Engineer: The target is the RNA polymerase-binding protein DksA from Oceanidesulfovibrio: MEIDTIRQKLDERFRFVREEEDRLRALRAELQEKLMEPAERGQQEQELSQINSEIENLENESVKLREALARADAGSYGMCSSCGRNIESTRLDAIPWTELCIDCAQAQETGA

The starting design is a 70-residue minibinder: MSKKILKKAIRFLIDKFYKMYKKFKELIEKLAKKLGPNGAISAKRILQYLQKIFGKIYEEAQKLLKKQSN

Co-folded model of the target and the binder:
């Protein structure tokens, strides 16, 4: 897979994630501005909590994608940072920002 | 059912989902070429949602594989 094609796919994913962040932030702002009856405030708090969690996940994904773009520019994208082997195409398609092959990723999680 | 057999079944399922993902991706890309510029924008968004869905399936399946190793 060519570096320009990899960079283009990562950039398209990054732009999509940023657009979703903006959409959720706008939705959050609308929900926060509503005046609610006491009976409705429990559901509003649940919705705000869910939106905040999703924004946080997207923010983390956005950071990871920016870091993956930097690795693509440096020529190190798709190489396991722990063992140096190529990361499986299936894994990169599923987790574009991964720095670890499946074996090394599983090894790190046993330490937790 | 042994842990070995369960691990094989989960890996088979991941492979099947990946092959389906690639086929749907190809079909959507072909359709996008026929839809013109506005349809192509919508097709790109569908592809992003498809990729996100596959990513979640892959991650959950890897969690199941890890559980069978413990």
């Amino acid at each position: 897979m060519e570096i320009d094609t990899i960079r283009q796919k990562l950039d398209e994913r990054f732009r999509f994630v940023r657009e979703e962040e903006d959409r959720l932030r706008a939705l959050r702002a609308e929900l926060q501005e509503k005046l609610m009856e006491p009976a409705e405030r429990g559901q509003q708090e649940q919705e705000l909590s869910q939106i905040n969690s999703e924004i946080e996940n997207l923010e983390n994904e956005s950071v990871k994608l920016r870091e993956a773009l930097a690795r693509a520019d440096a020529g190190s994208y798709g190489m396991c940072s722990s063992c140096g082997r190529n990361i499986e195409s299936t894994r990169l398609d599923a987790i574009p920002w991964t720095e670890l092959c499946i074996d090394c990723a599983q090894a790190q999680e046993t330490g937790a | 059912m042994s842990k070995k057999i369960l691990k094989k079944a989960i890996r088979f399922l991941i492979d099947k989902f990946y092959k389906m993902y690639k086929k749907f991706k190809e079909l959507i890309e072909k359709l996008a070429k026929k839809l013109g510029p506005n349809g192509a924008i919508s097709a790109k968004r569908i592809l992003q949602y498809l990729q996100k869905i596959f990513g979640k399936i892959y991650e959950e399946a890897q969690k199941l594989l890890k559980k069978q190793s413990n």

Where does it sit?

Analyst: Its second helix runs from the target's R13 and F16, across T90 to I95, to I102 and E109. From its first helix, Y18 hydrogen-bonds to the target's D93. All structures and binding effects here are computed, with no experimental test.

Engineer: The binder's G55, in the second helix, only grazes the target's A94. What's the likely effect of G55A?

Analyst: Likely a loss in binding. Alanine packs against A94, but the binder's R45 loses the target's F16 and E19, and its Q48 loses a hydrogen bond to R13, though Q51 gains one. The added methyl may nudge the helix out of place.

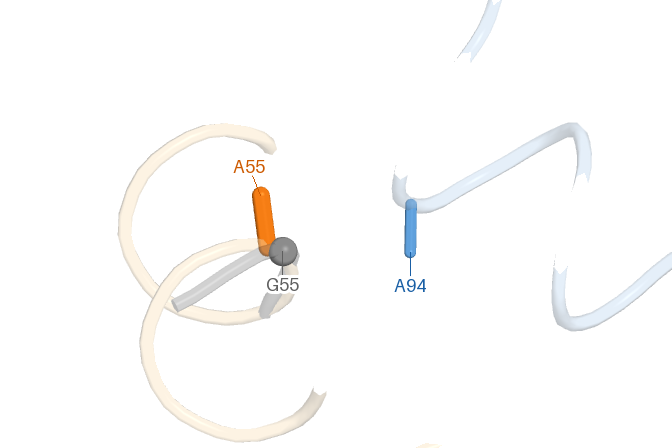
G55A beside the target's A94, with the old side chain gray, the new one orange and target residues blue. The close-ups each come from a single predicted structure, whose polar contacts are dashed; the text goes by what most predictions agree on, which may be fewer bonds.

Engineer: The binder's Q62 rests on the target's I102, and its K66 forms a salt bridge with E109. Is Q62L with K66R an upgrade or a downgrade?

Analyst: A large predicted downgrade. No reliable binding arrangement emerges, so the contacts offer no explanation, and neither swap can be blamed alone.

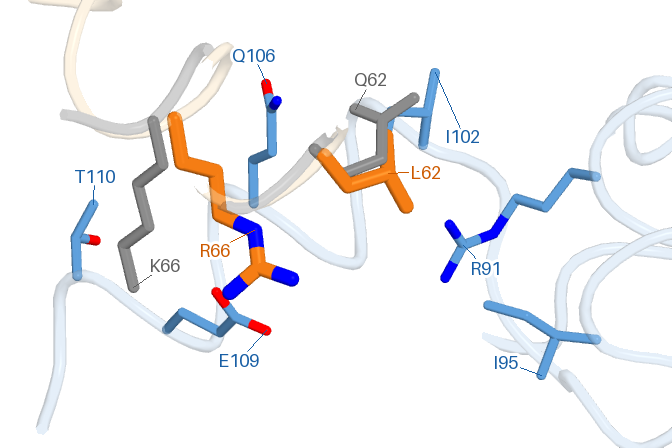
Q62L and K66R overlaid on the earlier pose, near the target's I102, Q106 and E109.

Engineer: Can I order Q62R alone, changing that I102 contact, without worrying about losing binding?

Analyst: No, binding likely drops. The binder docks differently, with R62 pairing with the target's D11. A long, positive side chain may fit poorly at the original spot.

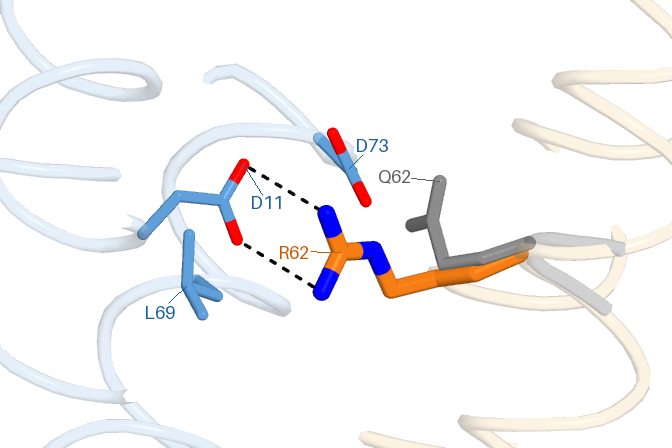
Q62R with the old binder overlaid on the new pose, near the target's D11, L69 and D73.

Engineer: The binder's Y58 lies against the target's T90, R91, A94 and I95 and hydrogen-bonds to R91, while K66 pairs with E109. What affinity change is expected for Y58Q with K66R?

Analyst: A large predicted decrease, with no dependable pose. Losing the ring's broad packing surface is a plausible cause, but this mutant doesn't separate the swaps.

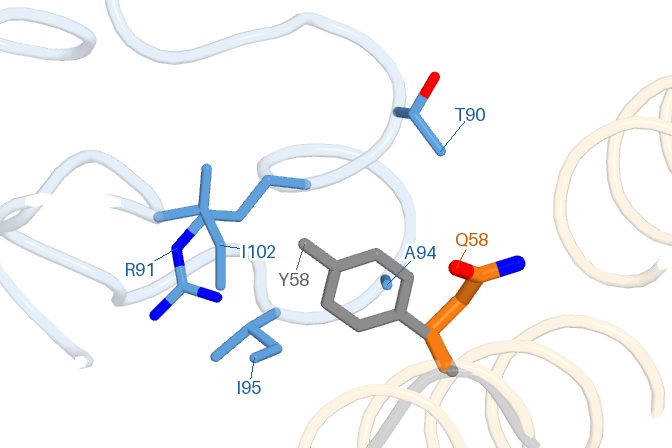
Y58Q overlaid on the earlier pose, among the target's T90, R91, A94 and I95.

Engineer: The binder's Y49 leans on the target's F16, and its terminal N70 has no stable contact. Does Y49R with N70Q make it less effective?

Analyst: No, it is predicted to be more effective, and becomes the best design so far. Neither new residue holds the target steadily. The binder's K44 now packs against F16 and its Q51 hydrogen-bonds to R13, while R45 loses E19 and nears the like-charged R23, and Q48 loses its bond to R13. The helix may settle more favorably, but neither swap can take sole credit.

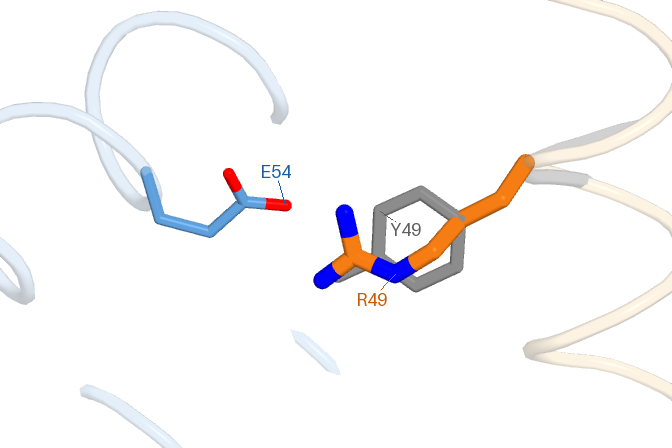
Y49R with the old binder overlaid on the new pose, near the target's E54.

Engineer: The binder's Q48 now only brushes the target's R13, F16, V17, L58 and E61. If I drop Q48H from the panel, do I miss a better binder?

Analyst: Yes, keep it; predicted binding is far better, making this the best design so far. Histidine packs against F16 and E61 and hydrogen-bonds to E61. Its polar ring probably suits a spot with both aromatic and acidic neighbors. The gain comes despite the binder's Q51 leaving P96 and its K52 approaching the positive R13.

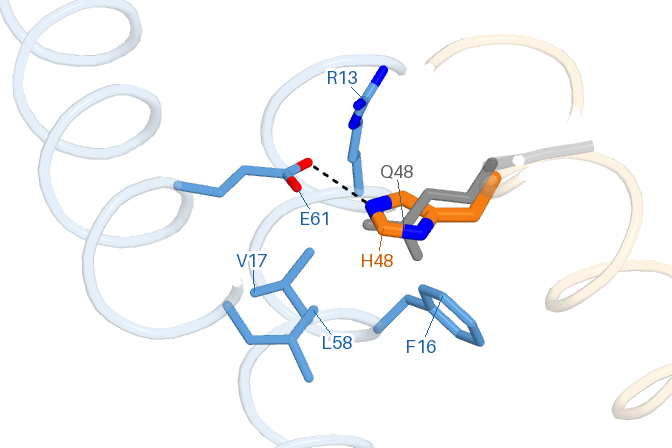
Q48H among the target's R13, F16, V17, L58 and E61.

Engineer: K3, in the binder's first helix, has no lasting target contact. What's the likely effect of K3R?

Analyst: Likely no real change, so it isn't carried forward. Arginine keeps the charge and also stays clear of the target.

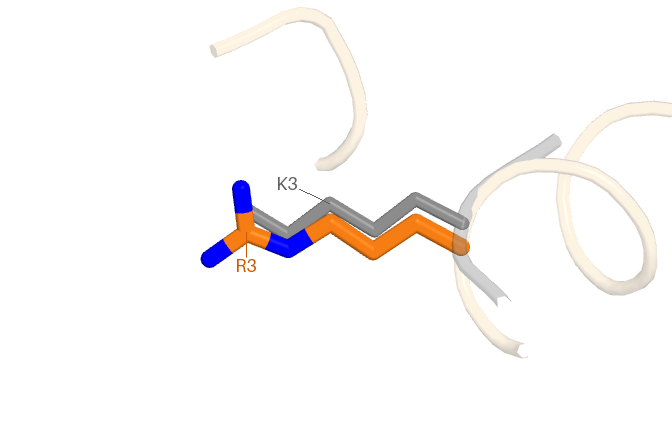
K3R, with no target residue near enough to draw.

Engineer: The binder's E59 packs against the target's I95, while its K63 has no stable partner. Is E59D with K63I an upgrade or a downgrade?

Analyst: A large downgrade in the predictions. D59 scarcely reaches I95, and I63 finds no partner. The binder's Q51 also loses its hydrogen bonds to R13 and the backbone of D93 and A94. New packing against V17 and Q106 apparently can't compensate.

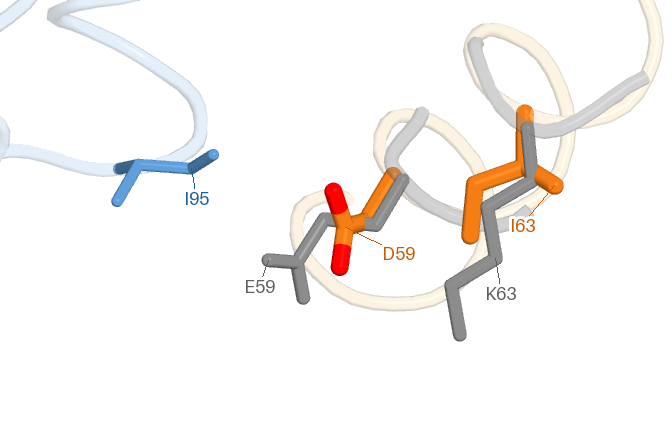
E59D and K63I, with the target's I95.

Engineer: The binder's K52 pairs with the target's E61, close to R13. Its Q62 touches I102 and hydrogen-bonds to Q106. Can I order K52Y with Q62E without risking binding?

Analyst: No, binding likely drops sharply. Y52 makes no steady contact, while E62 keeps I102 and swaps the Q106 bond for a salt bridge with R91. Q51 again loses its hydrogen bonds. The new charge pair seems a poor trade, though either swap could be responsible.

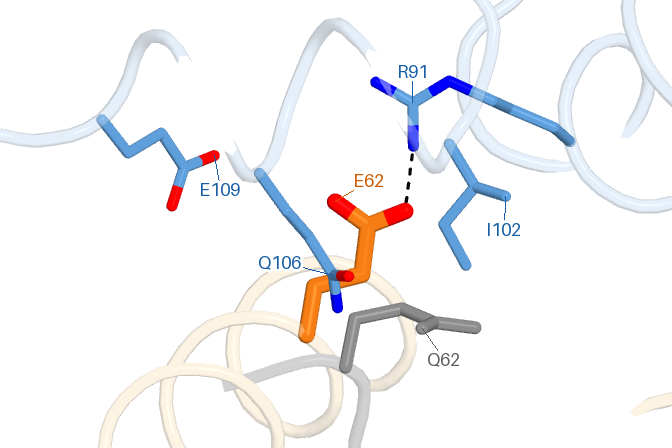
Q62E near the target's R91, I102, Q106 and E109.

Engineer: What affinity change is expected for E59D alone, at the I95 contact?

Analyst: A predicted decrease. Aspartate keeps the charge but loses I95, suggesting that glutamate's extra carbon supplies the reach. The drop is smaller than with K63I included, so that swap probably adds harm there.

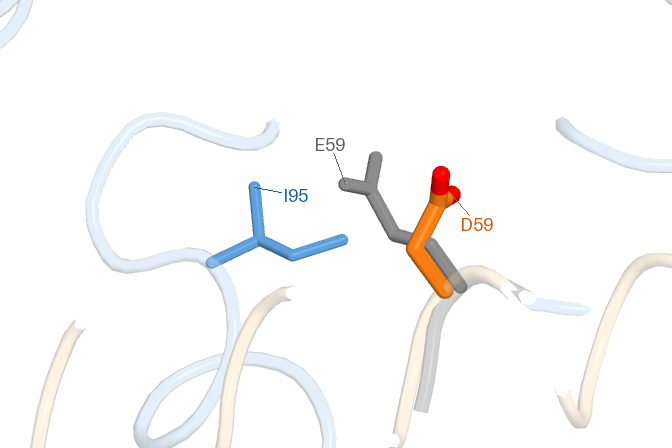
E59D beside the target's I95.

Engineer: I41, in the binder's second helix, has no consistent target contact. Does I41M make the binder less effective?

Analyst: No, it should be equally effective, and I41 stays. Methionine reaches the target's F16, but the binder's K44, R45 and H48 already touch that ring, so further packing may add little.

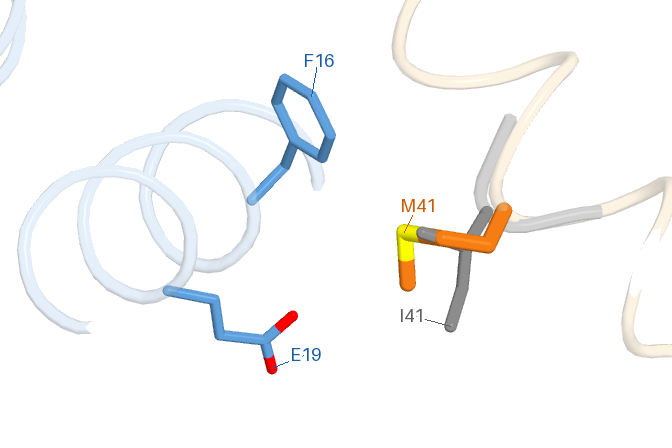
I41M near the target's F16 and E19.

Engineer: The binder's K66 packs and pairs with the target's E109. Would dropping K66R alone mean missing a better binder?

Analyst: No, predicted binding is about the same, so K66 stays. Arginine preserves both interactions. That points toward Q62L and Y58Q as the trouble in the earlier pairs, although those mutants start from a different design.

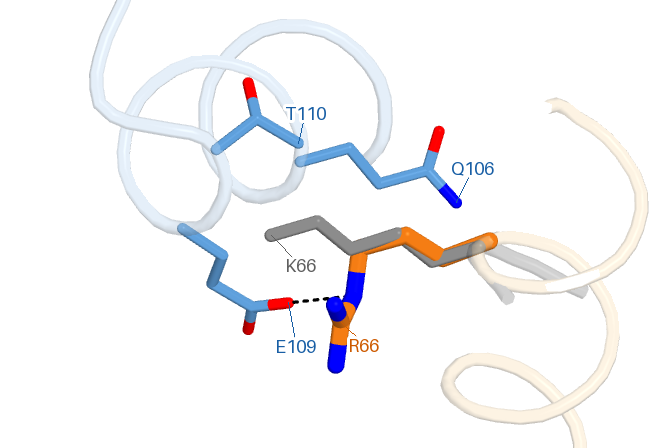
K66R near the target's Q106, E109 and T110.

Engineer: K22, in the binder's first helix, doesn't steadily touch the target. What's the likely effect of K22R?

Analyst: Likely no real change. Arginine finds no stable partner either, and the best design so far stands.

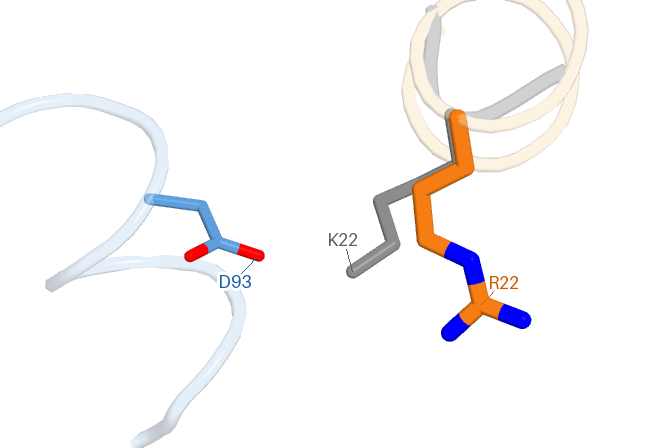
K22R near the target's D93.

Engineer: The binder's K52 pairs with the target's E61, and its E59 meets I95. Is K52Y with E59D an upgrade or a downgrade?

Analyst: A large predicted downgrade, with no trustworthy pose. It fares worse than E59D alone, which implicates K52Y, perhaps through losing the E61 salt bridge.

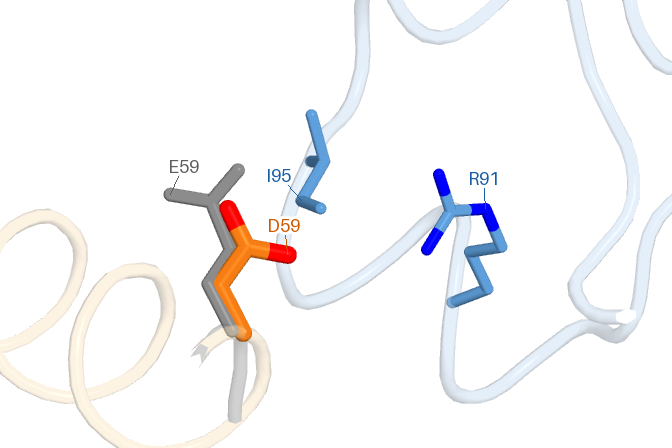
E59D near the target's R91 and I95.

Engineer: The binder's Q51 packs against the target's R13 and hydrogen-bonds to it and to the backbone of D93 and A94. Can I order Q51E without worrying about binding?

Analyst: No, binding likely drops. Glutamate forms a salt bridge with R13 but loses the backbone bonds. Glutamine's amide can donate hydrogen bonds to backbone carbonyls and a carboxylate cannot, which probably explains the loss.

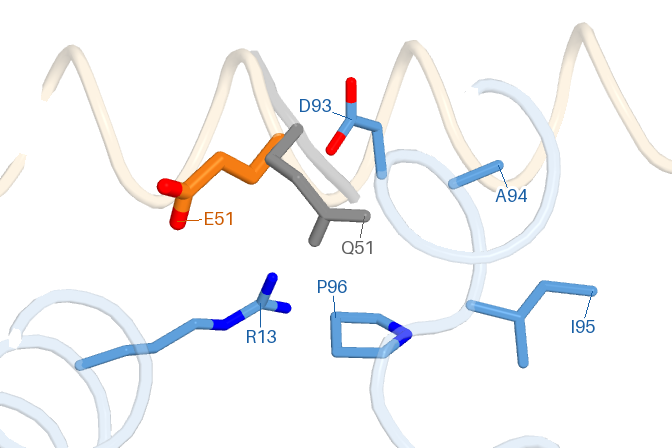
Q51E among the target's R13, D93, A94, I95 and P96.

Engineer: The binder's G55 still only grazes the target's A94. What affinity change is expected for G55S?

Analyst: None to speak of in the predictions, so glycine stays. Serine packs against A94 and hydrogen-bonds to its backbone. That bond may offset the cost of bulk in a way alanine cannot, though G55A starts from a different design.

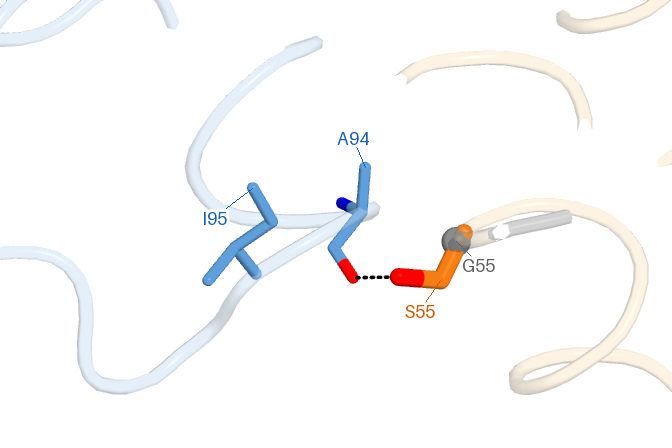
G55S beside the target's A94 and I95.

Engineer: Which design is best overall?

Analyst: The one carrying Q48H, Y49R and N70Q, with a confidently modeled interface and far better predicted binding than the start: MSKKILKKAIRFLIDKFYKMYKKFKELIEKLAKKLGPNGAISAKRILHRLQKIFGKIYEEAQKLLKKQSQ

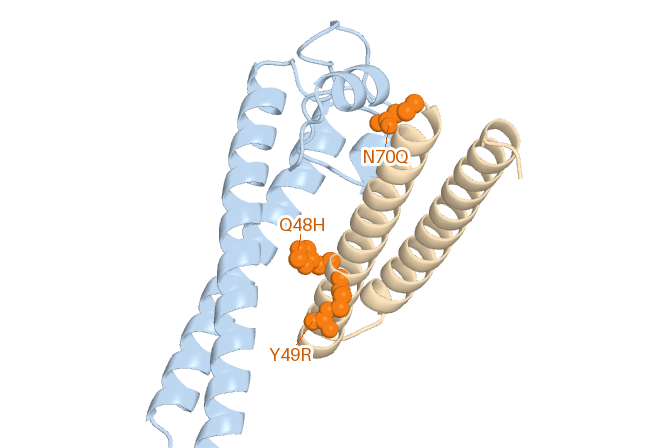
The final complex, with the target pale blue, the binder pale orange and the changed side chains as orange spheres.

Engineer: What does this target want from a binder?

Analyst: The predictions favor a polar ring at binder position 48, histidine, meeting the target's F16 and E61, and a neutral amide at 51 linking R13 to the backbone of D93 and A94. They favor glycine or serine at 55, glutamate's reach toward I95 at 59, and glutamine at 62 beside I102 and Q106. Lysine or arginine at 66 suits E109.

Evidence from paired swaps also supports the binder's K52 opposite E61, its aromatic Y58 across the patch from T90 to I95, and R49 together with Q70. Its Y18, F54, K44 and R45 make contacts too, but are never varied.

The predictions argue against alanine at 55, a shorter side chain at 59, arginine at 62, and giving up Q51's backbone hydrogen bonds for a salt bridge. Conservative swaps at positions that don't touch the target bring no expected gain on their own.